User: The target here is a SLOG family protein from Ruminococcus, possibly only one domain of it, and the binder is a 91-residue minibinder. These are the starting sequences.
Target: MRIAIVGSRNLTVSMETLEKVLPWYTDEILSGGARGIDSCAKQYAKMKNMKYIEYLPEYEKYGRSAPLVRNIKLIVDSPMVYAFWDGKSRGTKYVISNCRKMGIPCKVFLLIDDDYTEVTPLD
Starting binder: ESVEEQLERLFEEFKAKMKEVFAEIPDEDELEDAVFELMQDFFIALIMVAKRNAEENGLSEDEFSYTFDEAEDFFVKFVAVYDELERKRRQ

Here is the predicted structure of the unmutated complex.
Amino acid sequence: MRIAIVGSRNLTVSMETLEKVLPWYTDEILSGGARGIDSCAKQYAKMKNMKYIEYLPEYEKYGRSAPLVRNIKLIVDSPMVYAFWDGKSRGTKYVISNCRKMGIPCKVFLLIDDDYTEVTPLD
Amino acid sequence: ESVEEQLERLFEEFKAKMKEVFAEIPDEDELEDAVFELMQDFFIALIMVAKRNAEENGLSEDEFSYTFDEAEDFFVKFVAVYDELERKRRQ
Repeated sequence: MRIAIVGSRNLTVSMETLEKVLPWYTDEILSGGARGIDSCAKQYAKMKNMKYIEYLPEYEKYGRSAPLVRNIKLIVDSPMVYAFWDGKSRGTKYVISNCRKMGIPCKVFLLIDDDYTEVTPLD
Repeated sequence: ESVEEQLERLFEEFKAKMKEVFAEIPDEDELEDAVFELMQDFFIALIMVAKRNAEENGLSEDEFSYTFDEAEDFFVKFVAVYDELERKRRQ
């Protein structure tokens, strides 16, 4: 199964946590190619020898909207999204809300006291 | 109504919304937030038309890809609308 991993540029997630929360049948990781959570997703995919695809912003085509377009394209191509969020990042908040708008399953992991806890997305 | 006609109707609706946002919001930070949200809502609306059309008609991946490209073309036009409004505001 293909899984998108998204999250804040200022957060990290351990390989142990990713191993624990991701489905055993995961065989492909999608990310936005940024720092933070995206870098952890890349490291995890490499460690597990999984297929890994980065969705990079196309600034020449979309200008300042390139990150927005990239995030939506990532979501559209993903049957499931795993979001790692500090509860504050606007970029991650928008991904979570856009998943809801598009009917894409999204699991949200909120950082509480250095640990990620799965939460039920609210409106 | 064809998919292209649906996409064009959305474009005209959102173009009108973008003009209203520029006319009604004087604060630059508030304007930036409203524009960003409108850009997201428009692109999502375009993609949902493409997805709904693919689901209702059992389109192949190639046919869906073509409709998706059409949706992207309308989004590029919308970015151009935004760029022109931004340019005028700076004058």
What does the site look like?

Advisor: It is mostly helical. Target residues K61, Y62, S65, L68, V69, I72, K73, V76 and D77 form one stretch, and R90, Y94, N98, K101 and M102 another, with R64 and I104 in loops. So there is a greasy strip of L68, V69, I72 and M102, with positive charges around it. The binder covers it with helices 2 and 3. Every structure and every outcome we discuss is a model's prediction; no experiment has tested any of them.

User: Start with E72M. In the binder's helix 3, E72 forms salt bridges with target K61 and K73 and an H-bond to Y62. Would the E72M mutant be preferred over the incumbent for engaging the target?

Advisor: No, the starting design is predicted to bind better, so it stays the incumbent. The model gives no reliable placement for M72, so its new contacts can't be read. The likely reason is charge: methionine is neutral and can't pair with two lysines.

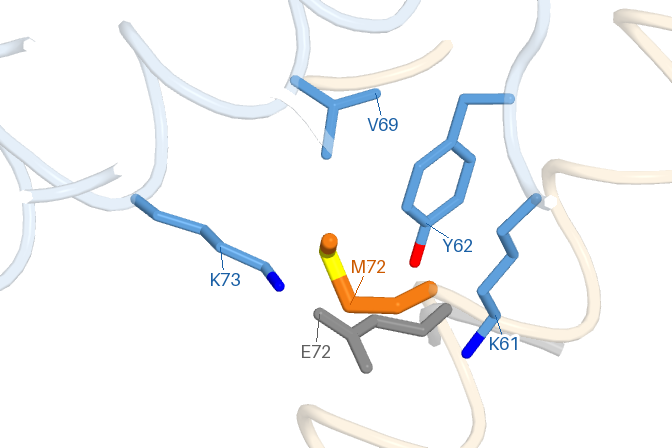
Close-up of E72M, with the old side chain in gray, the new one in orange and target residues K61, Y62, V69 and K73 in blue. These views use one predicted model apiece and draw its polar contacts as dashes; some don't hold up in repeat predictions, and the text doesn't count them.

User: Next, F43H with E86Q. F43, in helix 2, packs against target V69 and I72; E86, in helix 3, has a salt bridge with R64. Would this pair help or hurt the interaction?

Advisor: Hurt, by prediction, and the incumbent stands. Neither new side chain is placed with confidence. Histidine is more polar than phenylalanine, which probably suits V69 and I72 less, but E86Q changes at the same time, so the blame can't be assigned.

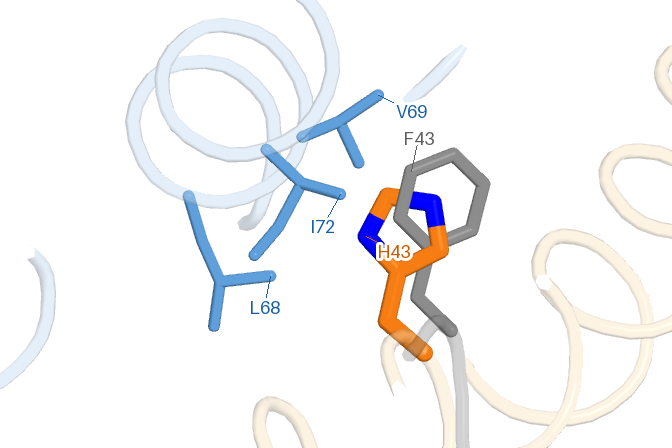
Close-up of F43H beside target residues L68, V69 and I72.

User: Now four mutations: F36V, F43A, V76I and E86A. F36 packs on target L68 and Y94, F43 on V69 and I72, V76 on K61 and Y62, and E86 pairs with R64. After them, is the predicted binding going down?

Advisor: Yes, a long way down, and the incumbent is kept. The model is unsure where any of the four new residues sits. Two aromatic side chains shrink at once, which may leave the greasy strip poorly covered, though the mutant can't say which mutation matters most.

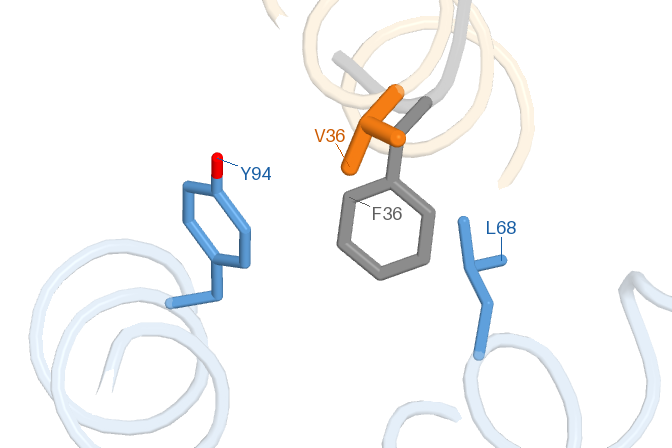
Close-up of F36V beside target residues L68 and Y94.

User: What about D33K, F36Y, Q40I and F75L? D33 has a salt bridge with target R90. F36 and Q40 both pack on L68 and Y94, and Q40 adds an H-bond to N98. F75 packs on Y62, S65 and V69. Would this mutant be preferred over the incumbent?

Advisor: No, the incumbent is predicted to bind better. Once more there is no dependable pose for the new residues. D33K is the easiest to suspect, since it puts a positive charge where a negative one met R90, but three other mutations came with it.

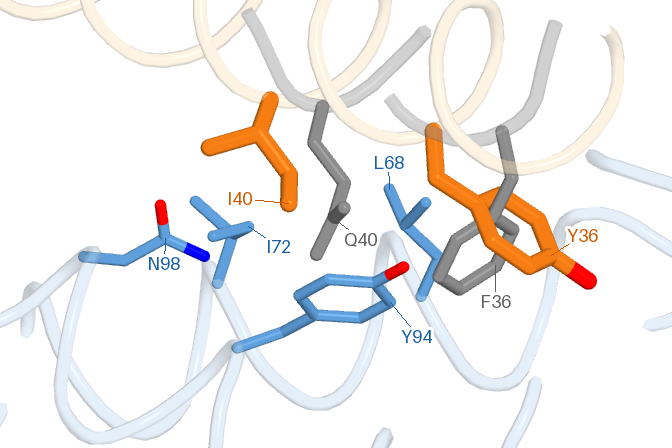
Close-up of Q40I and F36Y beside target residues L68, I72, Y94 and N98.

User: Back to positions 43 and 86, this time as F43Q with E86R. The old contacts are the same: F43 on target V69 and I72, E86 with R64. Help or hurt?

Advisor: Hurt, according to the model, so nothing is carried forward. The new side chains can't be located reliably. A polar glutamine is probably a poor match for V69 and I72, and E86R sets arginine facing arginine; the two effects can't be separated here.

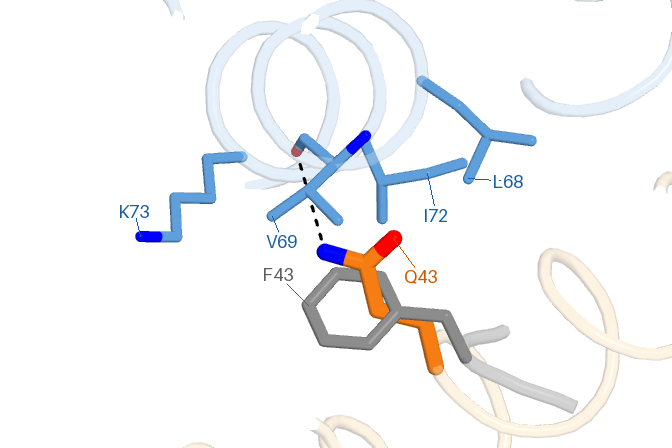
Close-up of F43Q beside target residues L68, V69, I72 and K73.

User: Then a single mutation, Q40N. Q40 sits mid-helix 2, packing on target L68 and Y94 with an H-bond to N98. Is the predicted binding going down after it?

Advisor: No, it goes up, and by a large margin. The Q40N mutant becomes the incumbent. N40 keeps all of Q40's contacts, F36 now also packs on target R90, and E86 loses its salt bridge with R64. Asparagine is the shorter amide, so it may simply fit better in the same role, but the contact list alone doesn't account for so large a gain.

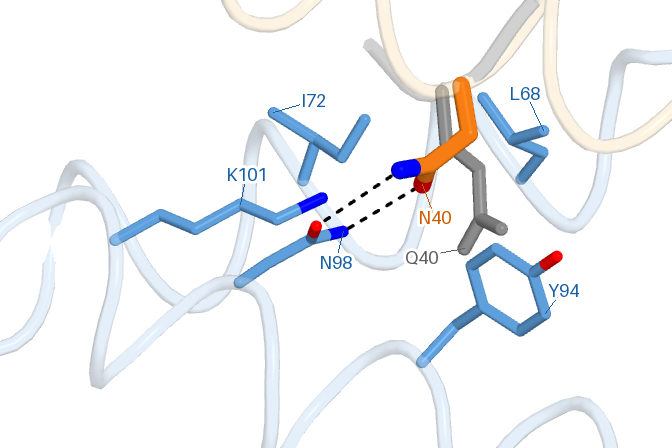
Close-up of Q40N beside target residues L68, I72, Y94, N98 and K101.

User: On that new incumbent, try M39W. M39 is next door in helix 2 and only grazes target S65 and L68. Would the mutant be preferred?

Advisor: No, the incumbent is predicted to be far better. W39 has no trustworthy pose. Tryptophan is much bulkier than methionine, so crowding at this edge is a reasonable guess.

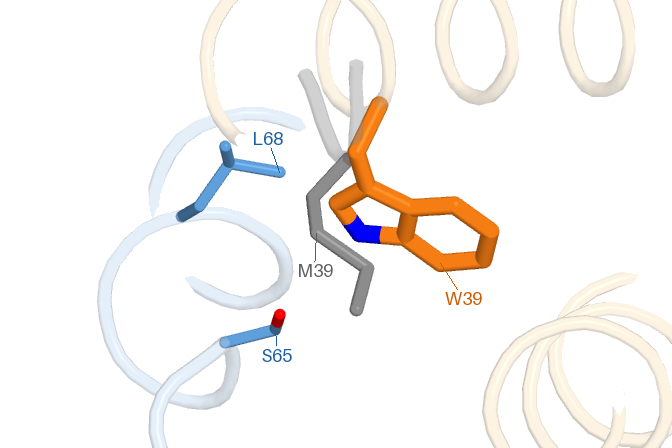
Close-up of M39W beside target residues S65 and L68.

User: And I44T with V76P? I44, in helix 2, packs on target I72, N98 and M102; V76, in helix 3, packs on K61 and Y62. Help or hurt?

Advisor: Hurt badly, in the prediction, and the incumbent remains. T44 keeps only M102, and P76 has little more than a glancing touch on K61 and Y62. The binder's D73 picks up a salt bridge with K61, without rescuing the design. Proline disrupts helices, so V76P is a likely culprit, though I44T also gives up contact.

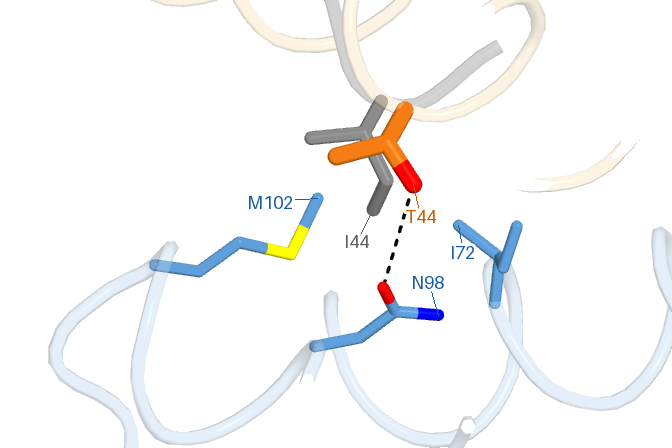
Close-up of I44T beside target residues I72, N98 and M102.

User: Consider E32G with E72W. E32 lightly touches target R64, while E72 holds its salt bridges with K61 and K73 and its H-bond to Y62. Does the predicted binding go down?

Advisor: Yes, far down; the incumbent stays. W72 packs on target Y62, S65 and V69, but F75 loses Y62 and S65, and N40 loses Y94. E86 regains its salt bridge with R64. As with E72M, a neutral side chain replaces the acid between two lysines, which probably costs more than the new packing returns. E32G may contribute too.

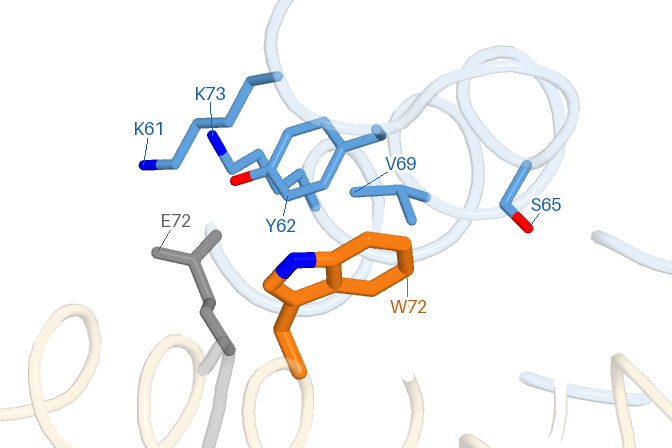
Close-up of E72W beside target residues K61, Y62, S65, V69 and K73.

User: F75H alone, then. F75, in helix 3, packs on target Y62, S65 and V69. Would the mutant be preferred over the incumbent?

Advisor: No, the incumbent is predicted to bind better. H75 still packs on Y62 and V69 and even gains an H-bond to S65. The ring is more polar than phenylalanine's, which likely makes it a weaker partner for this mostly greasy contact.

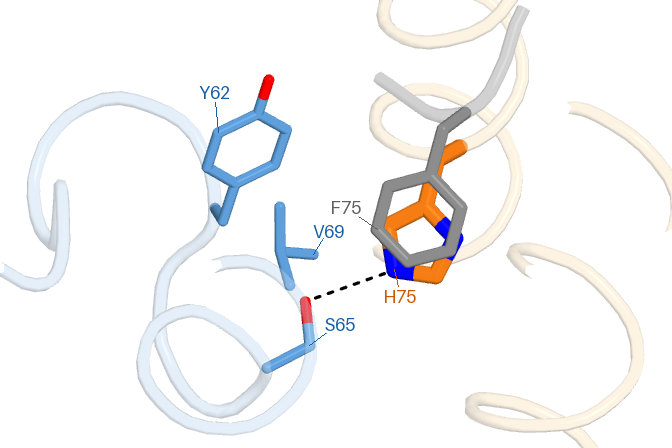
Close-up of F75H beside target residues Y62, S65 and V69.

User: Position 40 again, with N40L. N40 packs on target L68 and Y94 and has the H-bond to N98. Would leucine help or hurt?

Advisor: Hurt, and severely, in the model's view. The incumbent keeps N40. L40 has no confident placement, but leucine can't form a side-chain H-bond with N98, and that is the probable cost.

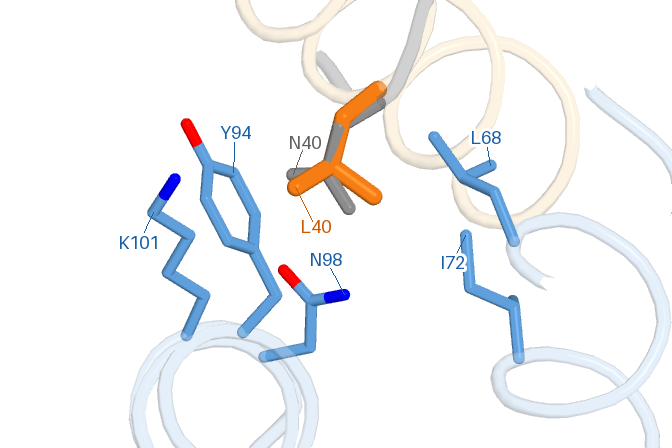
Close-up of N40L, laid onto the earlier design's pose, beside target residues L68, I72, Y94, N98 and K101.

User: F36I with E72K: F36 now packs on target L68, R90 and Y94, and E72 has its contacts with K61, K73 and Y62. Is the predicted binding going down?

Advisor: Yes, by a wide margin, so the incumbent holds. I36 keeps only Y94. K72 packs on Y62 and K73, which places two positive charges close together. That repulsion is a likely cause, with the lost F36 contacts as a possible second one.

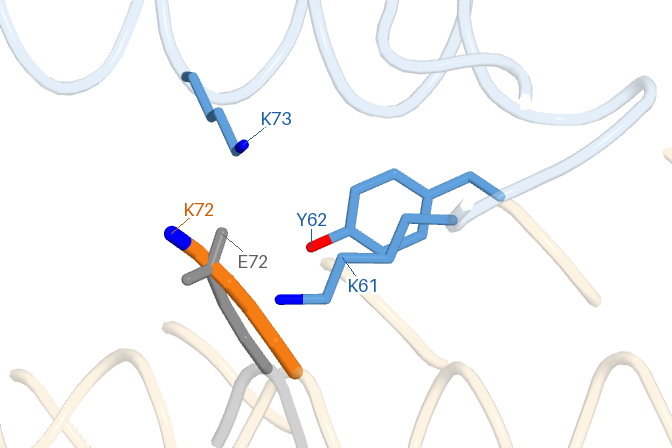
Close-up of E72K beside target residues K61, Y62 and K73.

User: What about F36L with Y82F? F36 has the same three partners, and Y82, in helix 3, packs on target R64 and H-bonds to it. Would this mutant be preferred?

Advisor: Neither is preferred; the two are predicted to be about level, and the incumbent is kept. L36 still packs on R90 and Y94 but not L68. F82 still packs on R64 without the H-bond, while E86 regains its salt bridge there. These small losses and gains may offset each other.

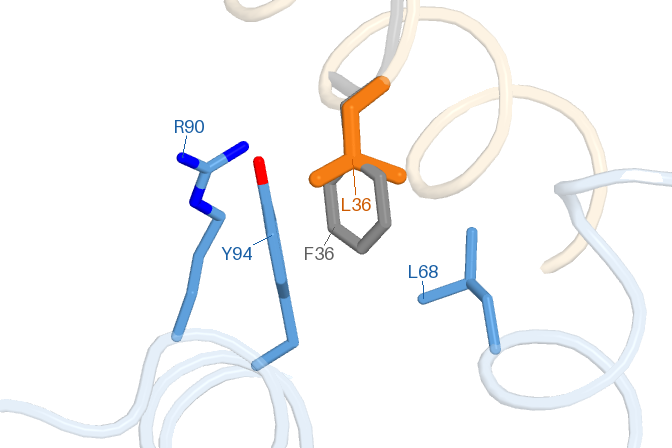
Close-up of F36L beside target residues L68, R90 and Y94.

User: Now F64Y with V79L, both in helix 3. F64 has no steady contact with the target, and V79 only brushes Y62. Help or hurt?

Advisor: Help, by prediction, and this mutant becomes the incumbent. L79 packs properly on target Y62, and Y64 still touches nothing. Elsewhere, E37 gains packing and an H-bond with Y94 and I47 packs on V76, while F36 loses R90 and N40 loses Y94. Leucine's larger greasy side chain may explain part of the gain, but F64Y can't be ruled out.

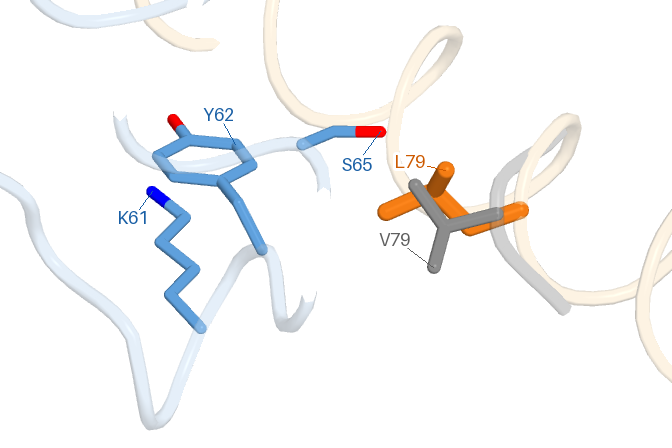
Close-up of V79L beside target residues K61, Y62 and S65.

User: Four at once on that: E13D, E32D, M39K and I47A. E13, in helix 1, touches nothing, E32 lightly touches target R64, M39 grazes S65 and L68, and I47 packs on V76. Is the predicted binding going down?

Advisor: No, it goes up, and the mutant is the new incumbent. K39 grazes the same two residues, A47 only skims I72 and V76, and D32 has no steady contact. I44 gains K101, and F68 gains K73 and V76; N40 loses its packing on L68, and E72 its H-bond to Y62. The mutated residues' own contacts don't explain the improvement, and no single one can be credited.

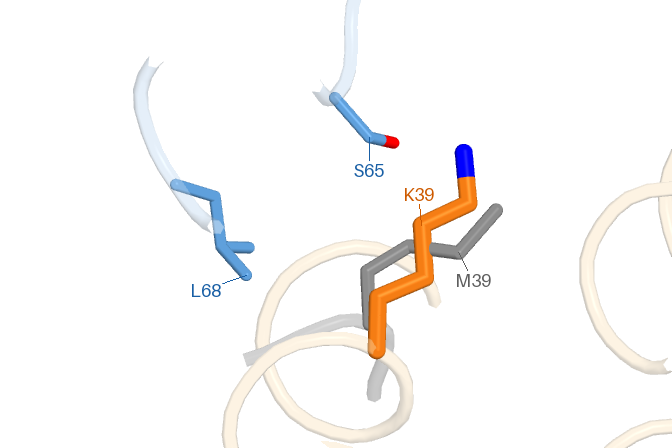
Close-up of M39K beside target residues S65 and L68.

User: Then K39A, N40D, F43L and A47V. K39 grazes target S65 and L68, N40 H-bonds to N98, F43 packs on V69, I72 and K73, and A47 skims I72 and V76. Would this mutant be preferred?

Advisor: No, the incumbent is predicted to be far better. On paper D40 looks good: it packs on L68, keeps the N98 H-bond and adds a salt bridge with K101. L43 swaps K73 for L68, and A39 and V47 still make only light contact. F36 loses L68 and F68 loses V76, but the contacts don't really explain so large a drop.

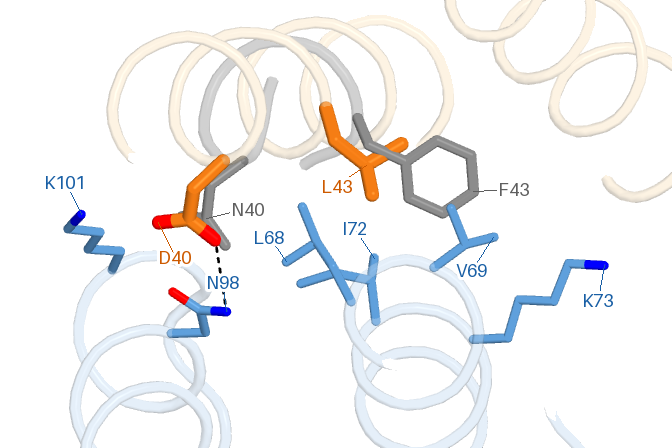
Close-up of F43L and N40D beside target residues L68, V69, I72, K73, N98 and K101.

User: And D33W with M48V? D33 has its salt bridge with target R90, and M48 packs on M102. Help or hurt?

Advisor: Hurt, the model says, so the incumbent is unchanged. W33 packs on R90 and Y94, and V48 still packs on M102, but I44 loses K101 and F68 loses V76. Giving up the negative charge beside R90 is the likely cost, though M48V came along with it.

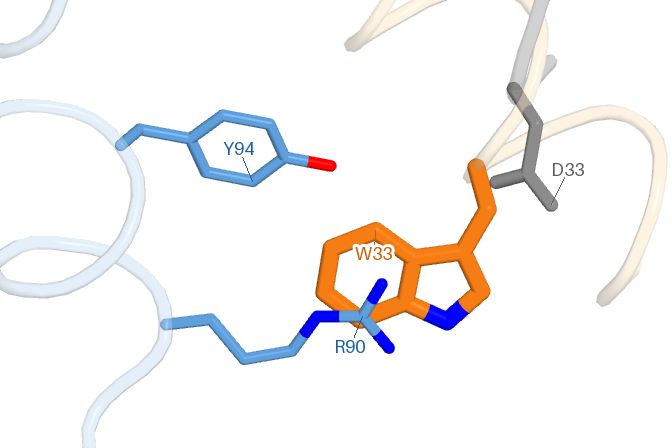
Close-up of D33W beside target residues R90 and Y94.

User: So which design is the overall best, and what does it teach about this target?

Advisor: The best is the mutant that brought in E13D, E32D, M39K and I47A, on top of Q40N, F64Y and V79L. It is predicted to be far better than the start.
Final binder: ESVEEQLERLFEDFKAKMKEVFAEIPDEDELDDAVFELKNDFFIALAMVAKRNAEENGLSEDEYSYTFDEAEDFFVKFLAVYDELERKRRQ

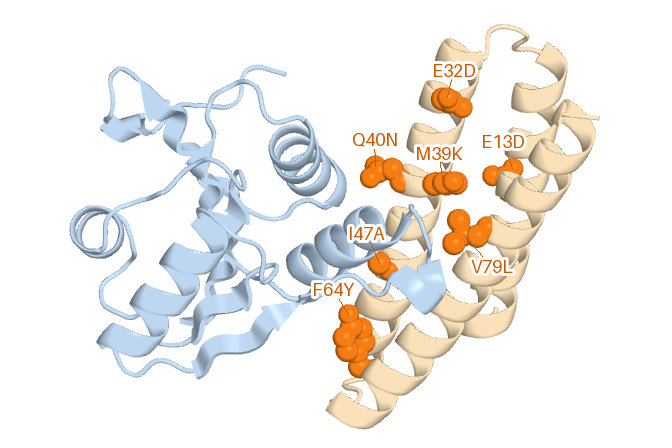
The whole final complex, target in pale blue and binder in pale orange, with the side chains that differ from the start as orange spheres.

User: What does this target want from a binder, then?

Advisor: The predictions favor acids facing its positive charges. E72, between K61 and K73, is the clearest case: methionine alone lowers the prediction, and tryptophan and lysine do no better in company. D33 opposite R90 looks similar, though both of its replacements came with other mutations. D41 pairs with K101 but was never varied. The E86 salt bridge with R64 seems dispensable, since the best design lacks it.

The greasy strip favors large nonpolar side chains. F75 is preferred to histidine, and F43 was never replaced successfully, though always in combination. I44, M48, V76 and L79 add nonpolar contact, with less certain evidence. Position 36 may be more forgiving, as leucine held level alongside Y82F.

Position 40 favors asparagine, the short amide that H-bonds to N98. Glutamine and leucine are both predicted to be worse, and isoleucine and aspartate came only in losing combinations. At position 39, avoid tryptophan; lysine is accepted in the best design.

So the predictions advise against neutral or positive residues at 72, polar ones at 75 and probably 43, and proline within helix 3. They also warn that adding a contact, as W72, H75 and D40 did, doesn't guarantee a better design.